The target is a KilA-N domain-containing protein from Enterobacterales.

Target sequence: MSNVANKSLPVIAGVLISTDDEGRFNLNALHKASGLGANKAPAQWLRTNAAQELVQEVTDMQICTSPIHSIKGGPNQGTFAHELLAVEYAGWISPAFRLKFEAHSGGLLCYSLGINVYFWTS

Starting binder: RSELERILRKIPGPSRRLYLLMYRMIVRYKAAGNDERARELARALVRALRRRPGPDREIAEEIIAEIV

This is the structural model for those sequences.
Amino acid sequence: MSNVANKSLPVIAGVLISTDDEGRFNLNALHKASGLGANKAPAQWLRTNAAQELVQEVTDMQICTSPIHSIKGGPNQGTFAHELLAVEYAGWISPAFRLKFEAHSGGLLCYSLGINVYFWTS
Amino acid sequence: RSELERILRKIPGPSRRLYLLMYRMIVRYKAAGNDERARELARALVRALRRRPGPDREIAEEIIAEIV
Repeated sequence: MSNVANKSLPVIAGVLISTDDEGRFNLNALHKASGLGANKAPAQWLRTNAAQELVQEVTDMQICTSPIHSIKGGPNQGTFAHELLAVEYAGWISPAFRLKFEAHSGGLLCYSLGINVYFWTS
Repeated sequence: RSELERILRKIPGPSRRLYLLMYRMIVRYKAAGNDERARELARALVRALRRRPGPDREIAEEIIAEIV
């Protein structure tokens, strides 16, 4: 019955993946959830040519105000990215992490199956 | 499967994975009955394909239009 949290935000490895007021995902939260060091931080990804090309692609699609948005200070600070770019950042961390985020952020797999998808302890 | 997936796999560079992701999300939203979100992503993908030359672009656009 009670199958959706009020906020419906993904939690990965105990880390809430917060969003800003346009629903962009906090990449710093994704980085924290990955458990990896500074070499996998969002700023390192955004310096790559591949990430810059992807940011431009999403910009040209005209589906959001800005595909990347930084909030400096306050309780929801971080570098925030459109869902498409957040998945790509997760994949840059690793293919396995991409799958974790896509499953949680999408929620669609559970809904699209039309049945309860429960985790049973083994 | 699909012929669209084969066409999108020919896209060079990092856009290939982005477009394949968009295709998967369009299918997921359509299957979930969220036609509005599926159409929004489909229009975005078509706009992206129109901005680059490539073989089978028009076929890809036709397939995307049929999904939504």

Every structure and outcome here reflects a model's prediction, and none is a laboratory measurement.

## Mutant 1: A44G

A44G, in binder helix 3, scores above the starting design. The alanine rests against target M61 and I63, which glycine only grazes. Binder R47 gains packing against target M61 and Q62, so removing the methyl group may let the helix settle closer. Farther off, binder R28 reaches target G106 and binder P14 leaves target E53. This mutant becomes the current lead.

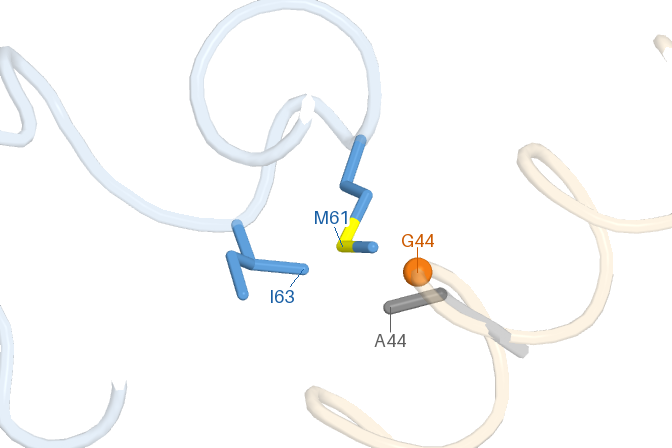
A44G beside target M61 and I63, with the old side chain in gray, the new one in orange and target residues in blue. These views use one predicted model apiece and draw its polar contacts as dashes; only those that persist from model to model count as bonds in the text.

## Mutant 2: Y19K

With Y19K in helix 2, predicted binding is reduced. Tyrosine hydrogen-bonds to target E57 and lies against both E57 and M61, whereas lysine offers only a salt bridge to E57. Binder P14 also loses target L54. The charge pair apparently cannot replace the ring's packing.

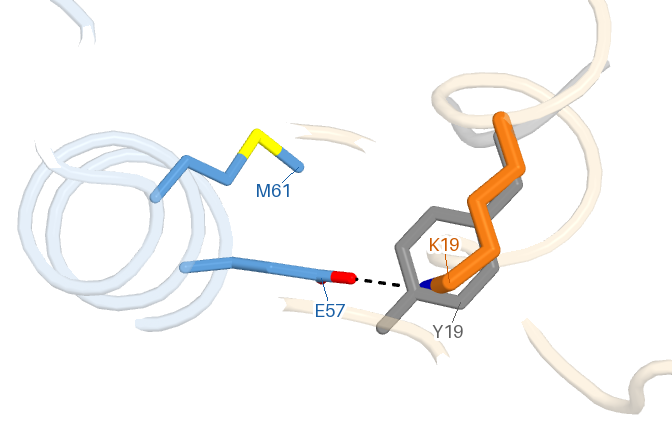
Y19K with target E57 and M61.

## Mutant 3: L18N

L18N scores far below the current lead. This helix 2 leucine sits against target L54 and L84, and with asparagine the model cannot place the binder reliably. A polar amide is probably a poor partner for these hydrophobic side chains.

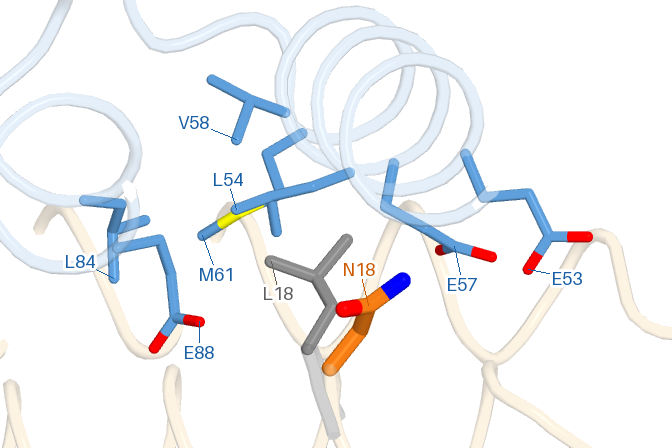
L18N among target residues including L54, M61 and L84.

## Mutant 4: P14V

P14V, in helix 2, is expected to help. Proline contacts target L54, while valine keeps that contact and adds A50, plausibly covering this nonpolar patch better. Binder R28 also trades target G106 for L108. The current lead is now A44G+P14V.

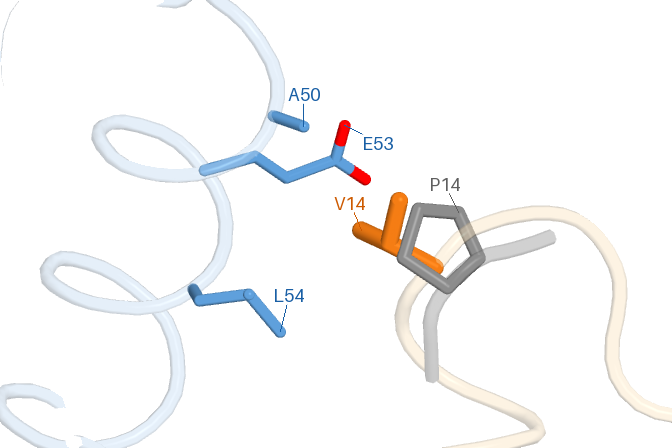
P14V near target A50, E53 and L54.

## Mutant 5: R24T

R24T leaves predicted binding essentially unchanged and is not kept. The helix 2 arginine forms a salt bridge with target E102 but also lies near the positive target R98. Threonine makes no lasting contact, and binder R28 loses its own bridge to E102. Relief from repulsion may offset the lost attraction.

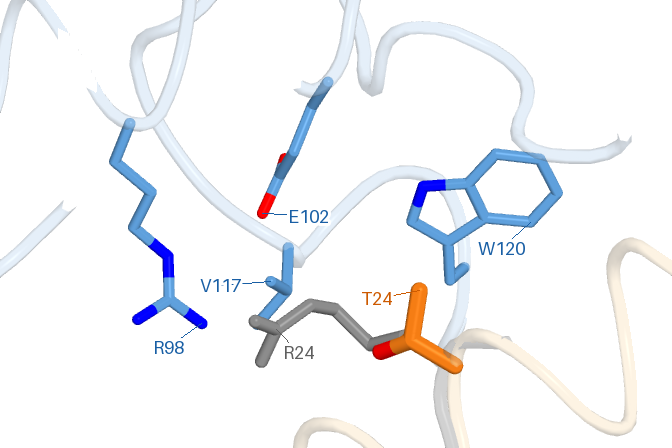
R24T with target R98, E102, V117 and W120.

## Mutant 6: R47D

R47D, in helix 3, is predicted to be damaging. Arginine hydrogen-bonds to the backbone of target M61 and lies along M61 and Q62; the short aspartate only brushes M61. Binder R43 picks up backbone hydrogen bonds to M61 and Q62, and binder R28 meets target L109, but L18 loses its M61 contact and R28 its bridge to target E102. These rearrangements seem not to make up for the arginine's reach.

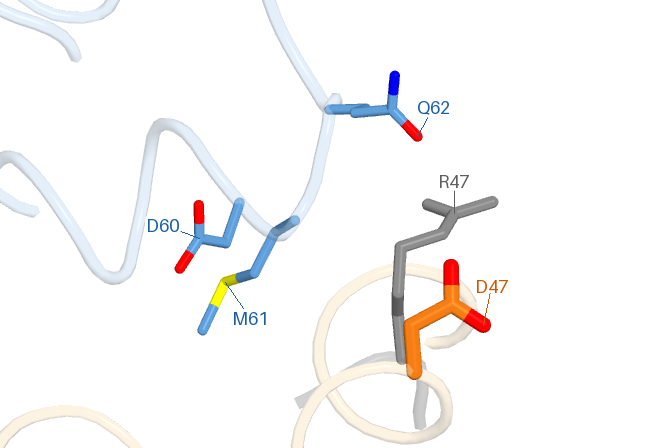
R47D alongside target D60, M61 and Q62.

## Mutant 7: R51K

R51K scores about level with the current lead, which stays in place. The helix 3 arginine leans on target D60, and lysine forms a salt bridge with it. Either long, positive side chain appears to suit this acidic neighbor.

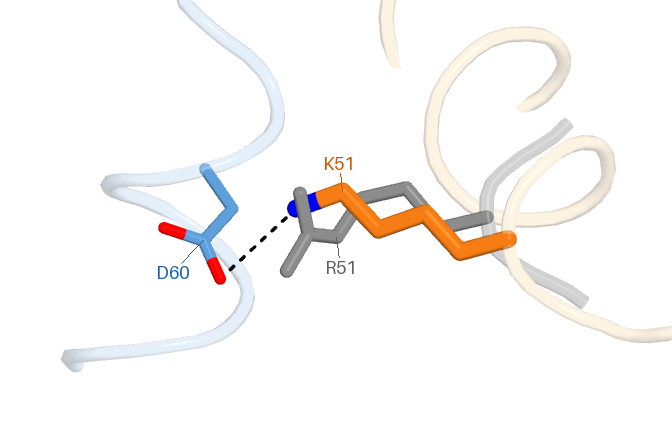
R51K next to target D60.

## Mutant 8: M22V

M22V, in helix 2, is predicted to be tolerated, with no gain to carry forward. Valine retains methionine's contacts with target M61 and L84, suggesting that a smaller hydrophobic group suffices. Elsewhere, binder R51 gains a salt bridge to target E57 and binder R28 touches target G106, while R47 stops packing against M61.

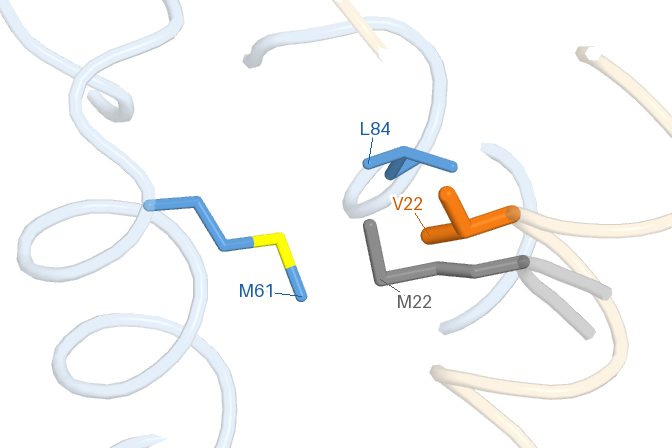
M22V with target M61 and L84.

## Mutant 9: M22A

By the model, M22A is about as likely to bind as the current lead. Alanine still meets target L84 but no longer reaches M61, and binder R47 loses its packing there too. Methionine stays, although its length looks dispensable.

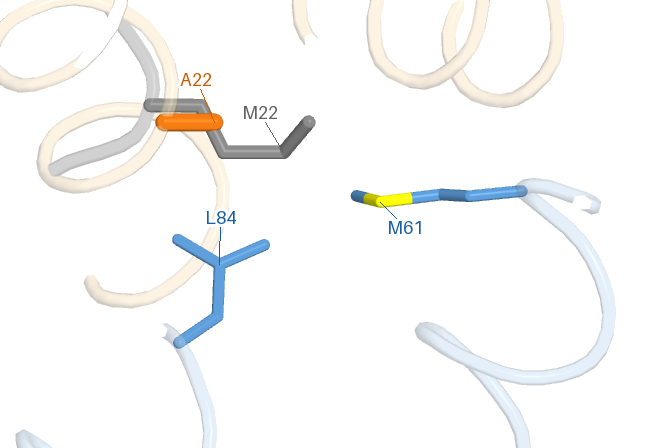
M22A beside target M61 and L84.

## Mutant 10: Y19H

Y19H is expected to hurt. Histidine only skims target E57 and M61, giving up tyrosine's packing and its hydrogen bond to E57. Together with Y19K, this suggests that the site favors a large ring combined with a far-reaching hydroxyl.

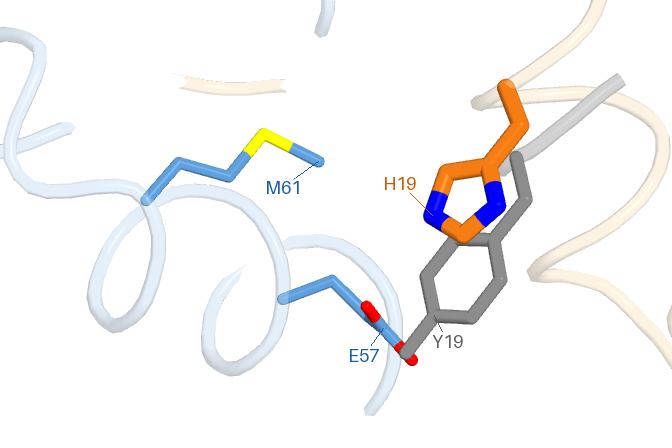
Y19H near target E57 and M61.

## Mutant 11: L41D

Predicted binding is reduced by L41D in helix 3. Leucine has only glancing contact with target I63, H82 and L84, and aspartate with I63 alone, so direct contacts explain little. A charge beside this largely nonpolar patch may unsettle its surroundings: binder E40 and R47 lose their packing against target I63 and M61, respectively, and binder R28 loses its bridge to target E102.

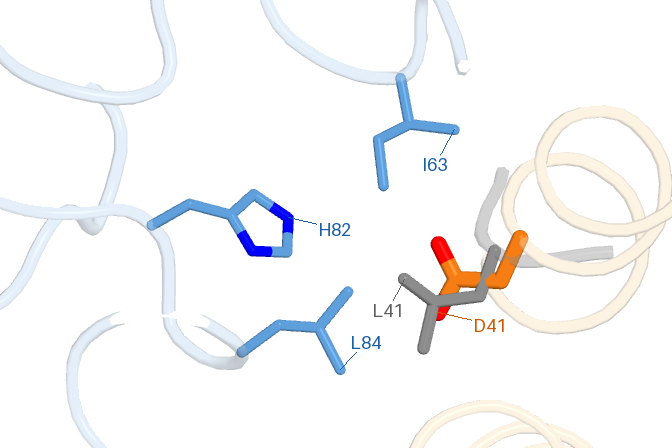
L41D with target I63, H82 and L84.

## Mutant 12: R24V

R24V scores on a par with the current lead and is not adopted. Arginine's attraction to target E102 and closeness to R98 give way to a nonpolar contact with target F119. The binder shifts position, and its R28 also loses the E102 bridge. As with threonine, position 24 seems not to need a charge.

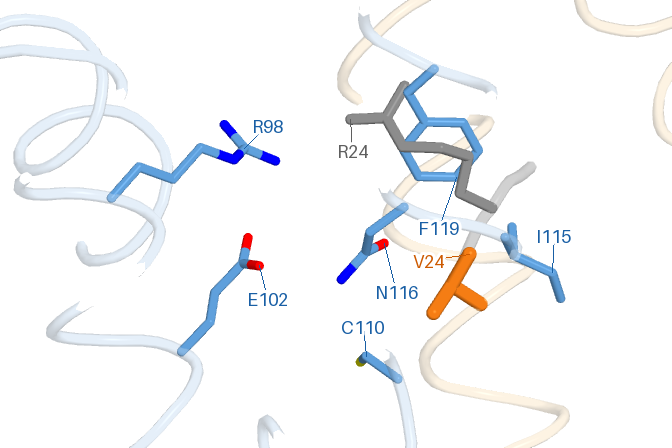
R24V among target residues including R98, E102 and F119.

## Mutant 13: M22R

M22R is predicted to be severely damaging. Methionine nestles against target M61 and L84, but arginine yields no trustworthy bound arrangement. Since valine and alanine are tolerated, the likely problem is forcing a bulky, charged group into a hydrophobic site.

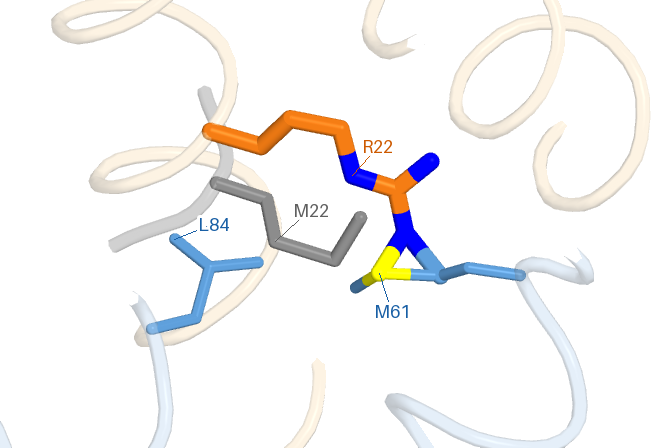
M22R next to target M61 and L84.

## Mutant 14: L18I

L18I makes the design less likely to bind, by the model. In the current lead, leucine contacts target L54, E57, V58, M61 and L84; isoleucine keeps only L54 and L84. The two are similarly hydrophobic, so shape probably matters, with isoleucine's branch near the backbone filling the site less well.

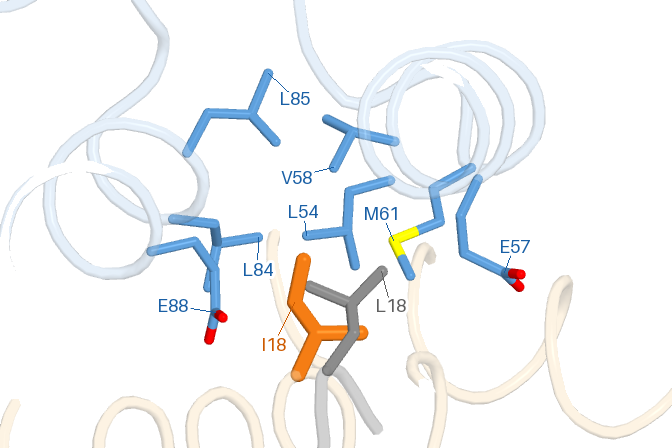
L18I with target residues including L54, E57, V58, M61 and L84.

## Mutant 15: E40L

For E40L, in helix 3, predicted binding is about the same, and the current lead stands. Both glutamate and leucine lie against target I63, so this contact seems to rely on side-chain carbons more than on charge.

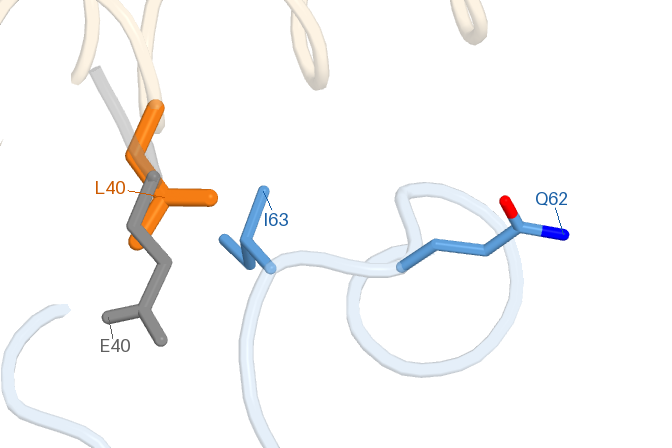
E40L beside target Q62 and I63.

## Mutant 16: L18E

L18E is expected to hurt badly. Leucine sits among target L54, E57, V58, M61 and L84, and with glutamate the model finds no convincing way to seat the binder. Burying a negative charge in this mostly hydrophobic site, next to the acidic E57, is probably very costly.

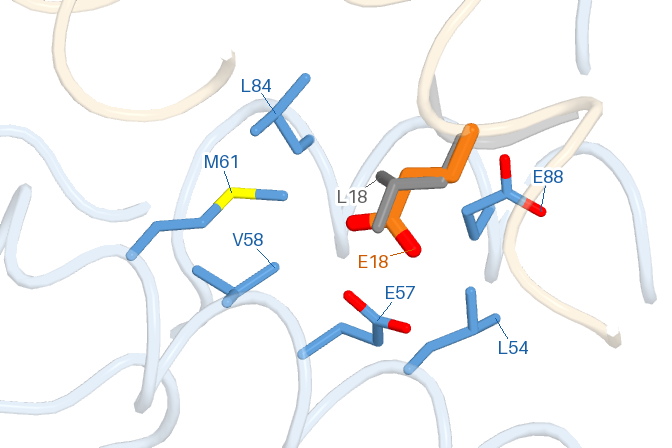
L18E laid onto the earlier design's pose, with target L54, E57, V58, M61, L84 and E88.

## Mutant 17: Y29N

Y29N, in helix 2, scores below the current lead. Tyrosine hydrogen-bonds to target E83 and rests on G106, while asparagine holds no consistent contact, presumably because it is too short. The bridge from binder R28 to target E102 also disappears.

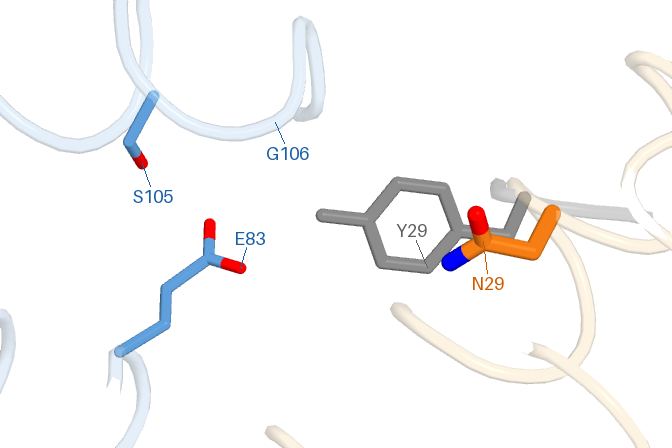
Y29N near target E83, S105 and G106.

## Mutant 18: R37Y

R37Y, in helix 3, is predicted to be neutral and is not carried forward. A hydrogen bond to target E83 replaces the salt bridge and appears to serve equally well. Binder R28 again loses its bridge to target E102, at no evident net cost.

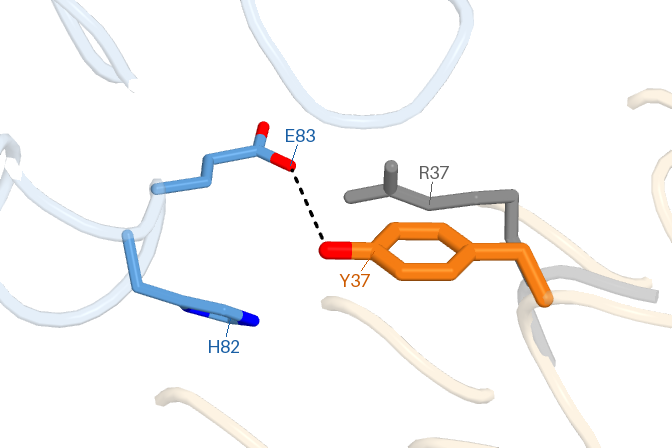
R37Y with target H82 and E83.

## Mutant 19: G44A

G44A, which restores the starting residue, reduces predicted binding. Alanine presses against target M61 and I63, where glycine hardly makes contact, but binder E40 loses I63 and binder R47 loses its packing along target M61 and Q62. This supports the idea that the methyl group holds its neighbors away from the target.

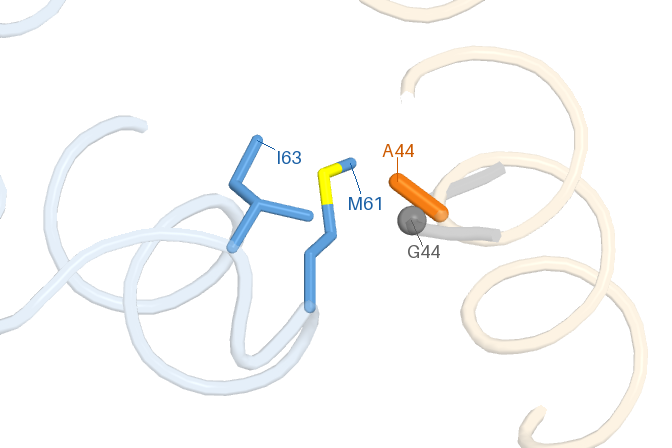
G44A alongside target M61 and I63.

## Final design

The best design is A44G+P14V. It scores far above the starting binder, and its interface is predicted with confidence.

Final sequence: RSELERILRKIPGVSRRLYLLMYRMIVRYKAAGNDERARELARGLVRALRRRPGPDREIAEEIIAEIV

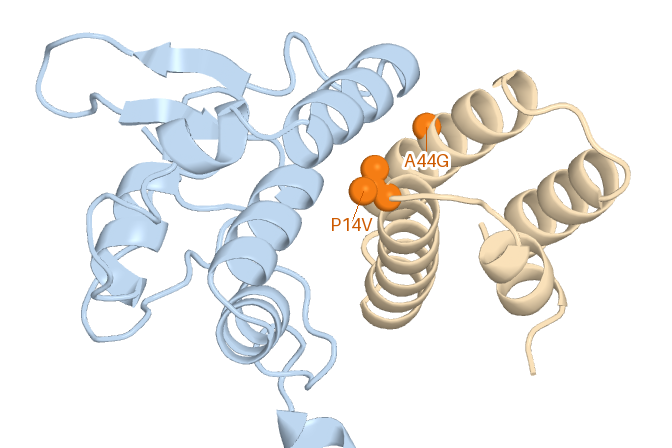
The final complex, with the target in pale blue, the binder in pale orange and the changes P14V and A44G as orange spheres.

## What the target wants

The predictions favor a hydrophobic face on binder helix 2, set against target L54, V58, M61 and L84. Position 18 is especially demanding: leucine does best, isoleucine scores lower, and asparagine and glutamate far lower. Position 22 accepts nonpolar side chains from alanine to methionine, and valine is preferred to proline at 14. Tyrosines at 19 and 29 combine packing with hydrogen bonds to target E57 and E83, respectively. Binder S15, R17, L21 and M25 also contact the target, but their preferences are untested.

On helix 3, the model prefers glycine at 44 and arginine at 47, which together seem to allow a close fit along target M61, Q62 and I63. Binder positions 24, 37, 40 and 51 tolerate the changes tried, and the salt bridge from binder R28 to target E102 appears optional.

The predictions argue against polar groups at 18, arginine at 22, aspartate at 41 or 47, giving up either tyrosine's ring and hydroxyl, and adding even a methyl group at 44.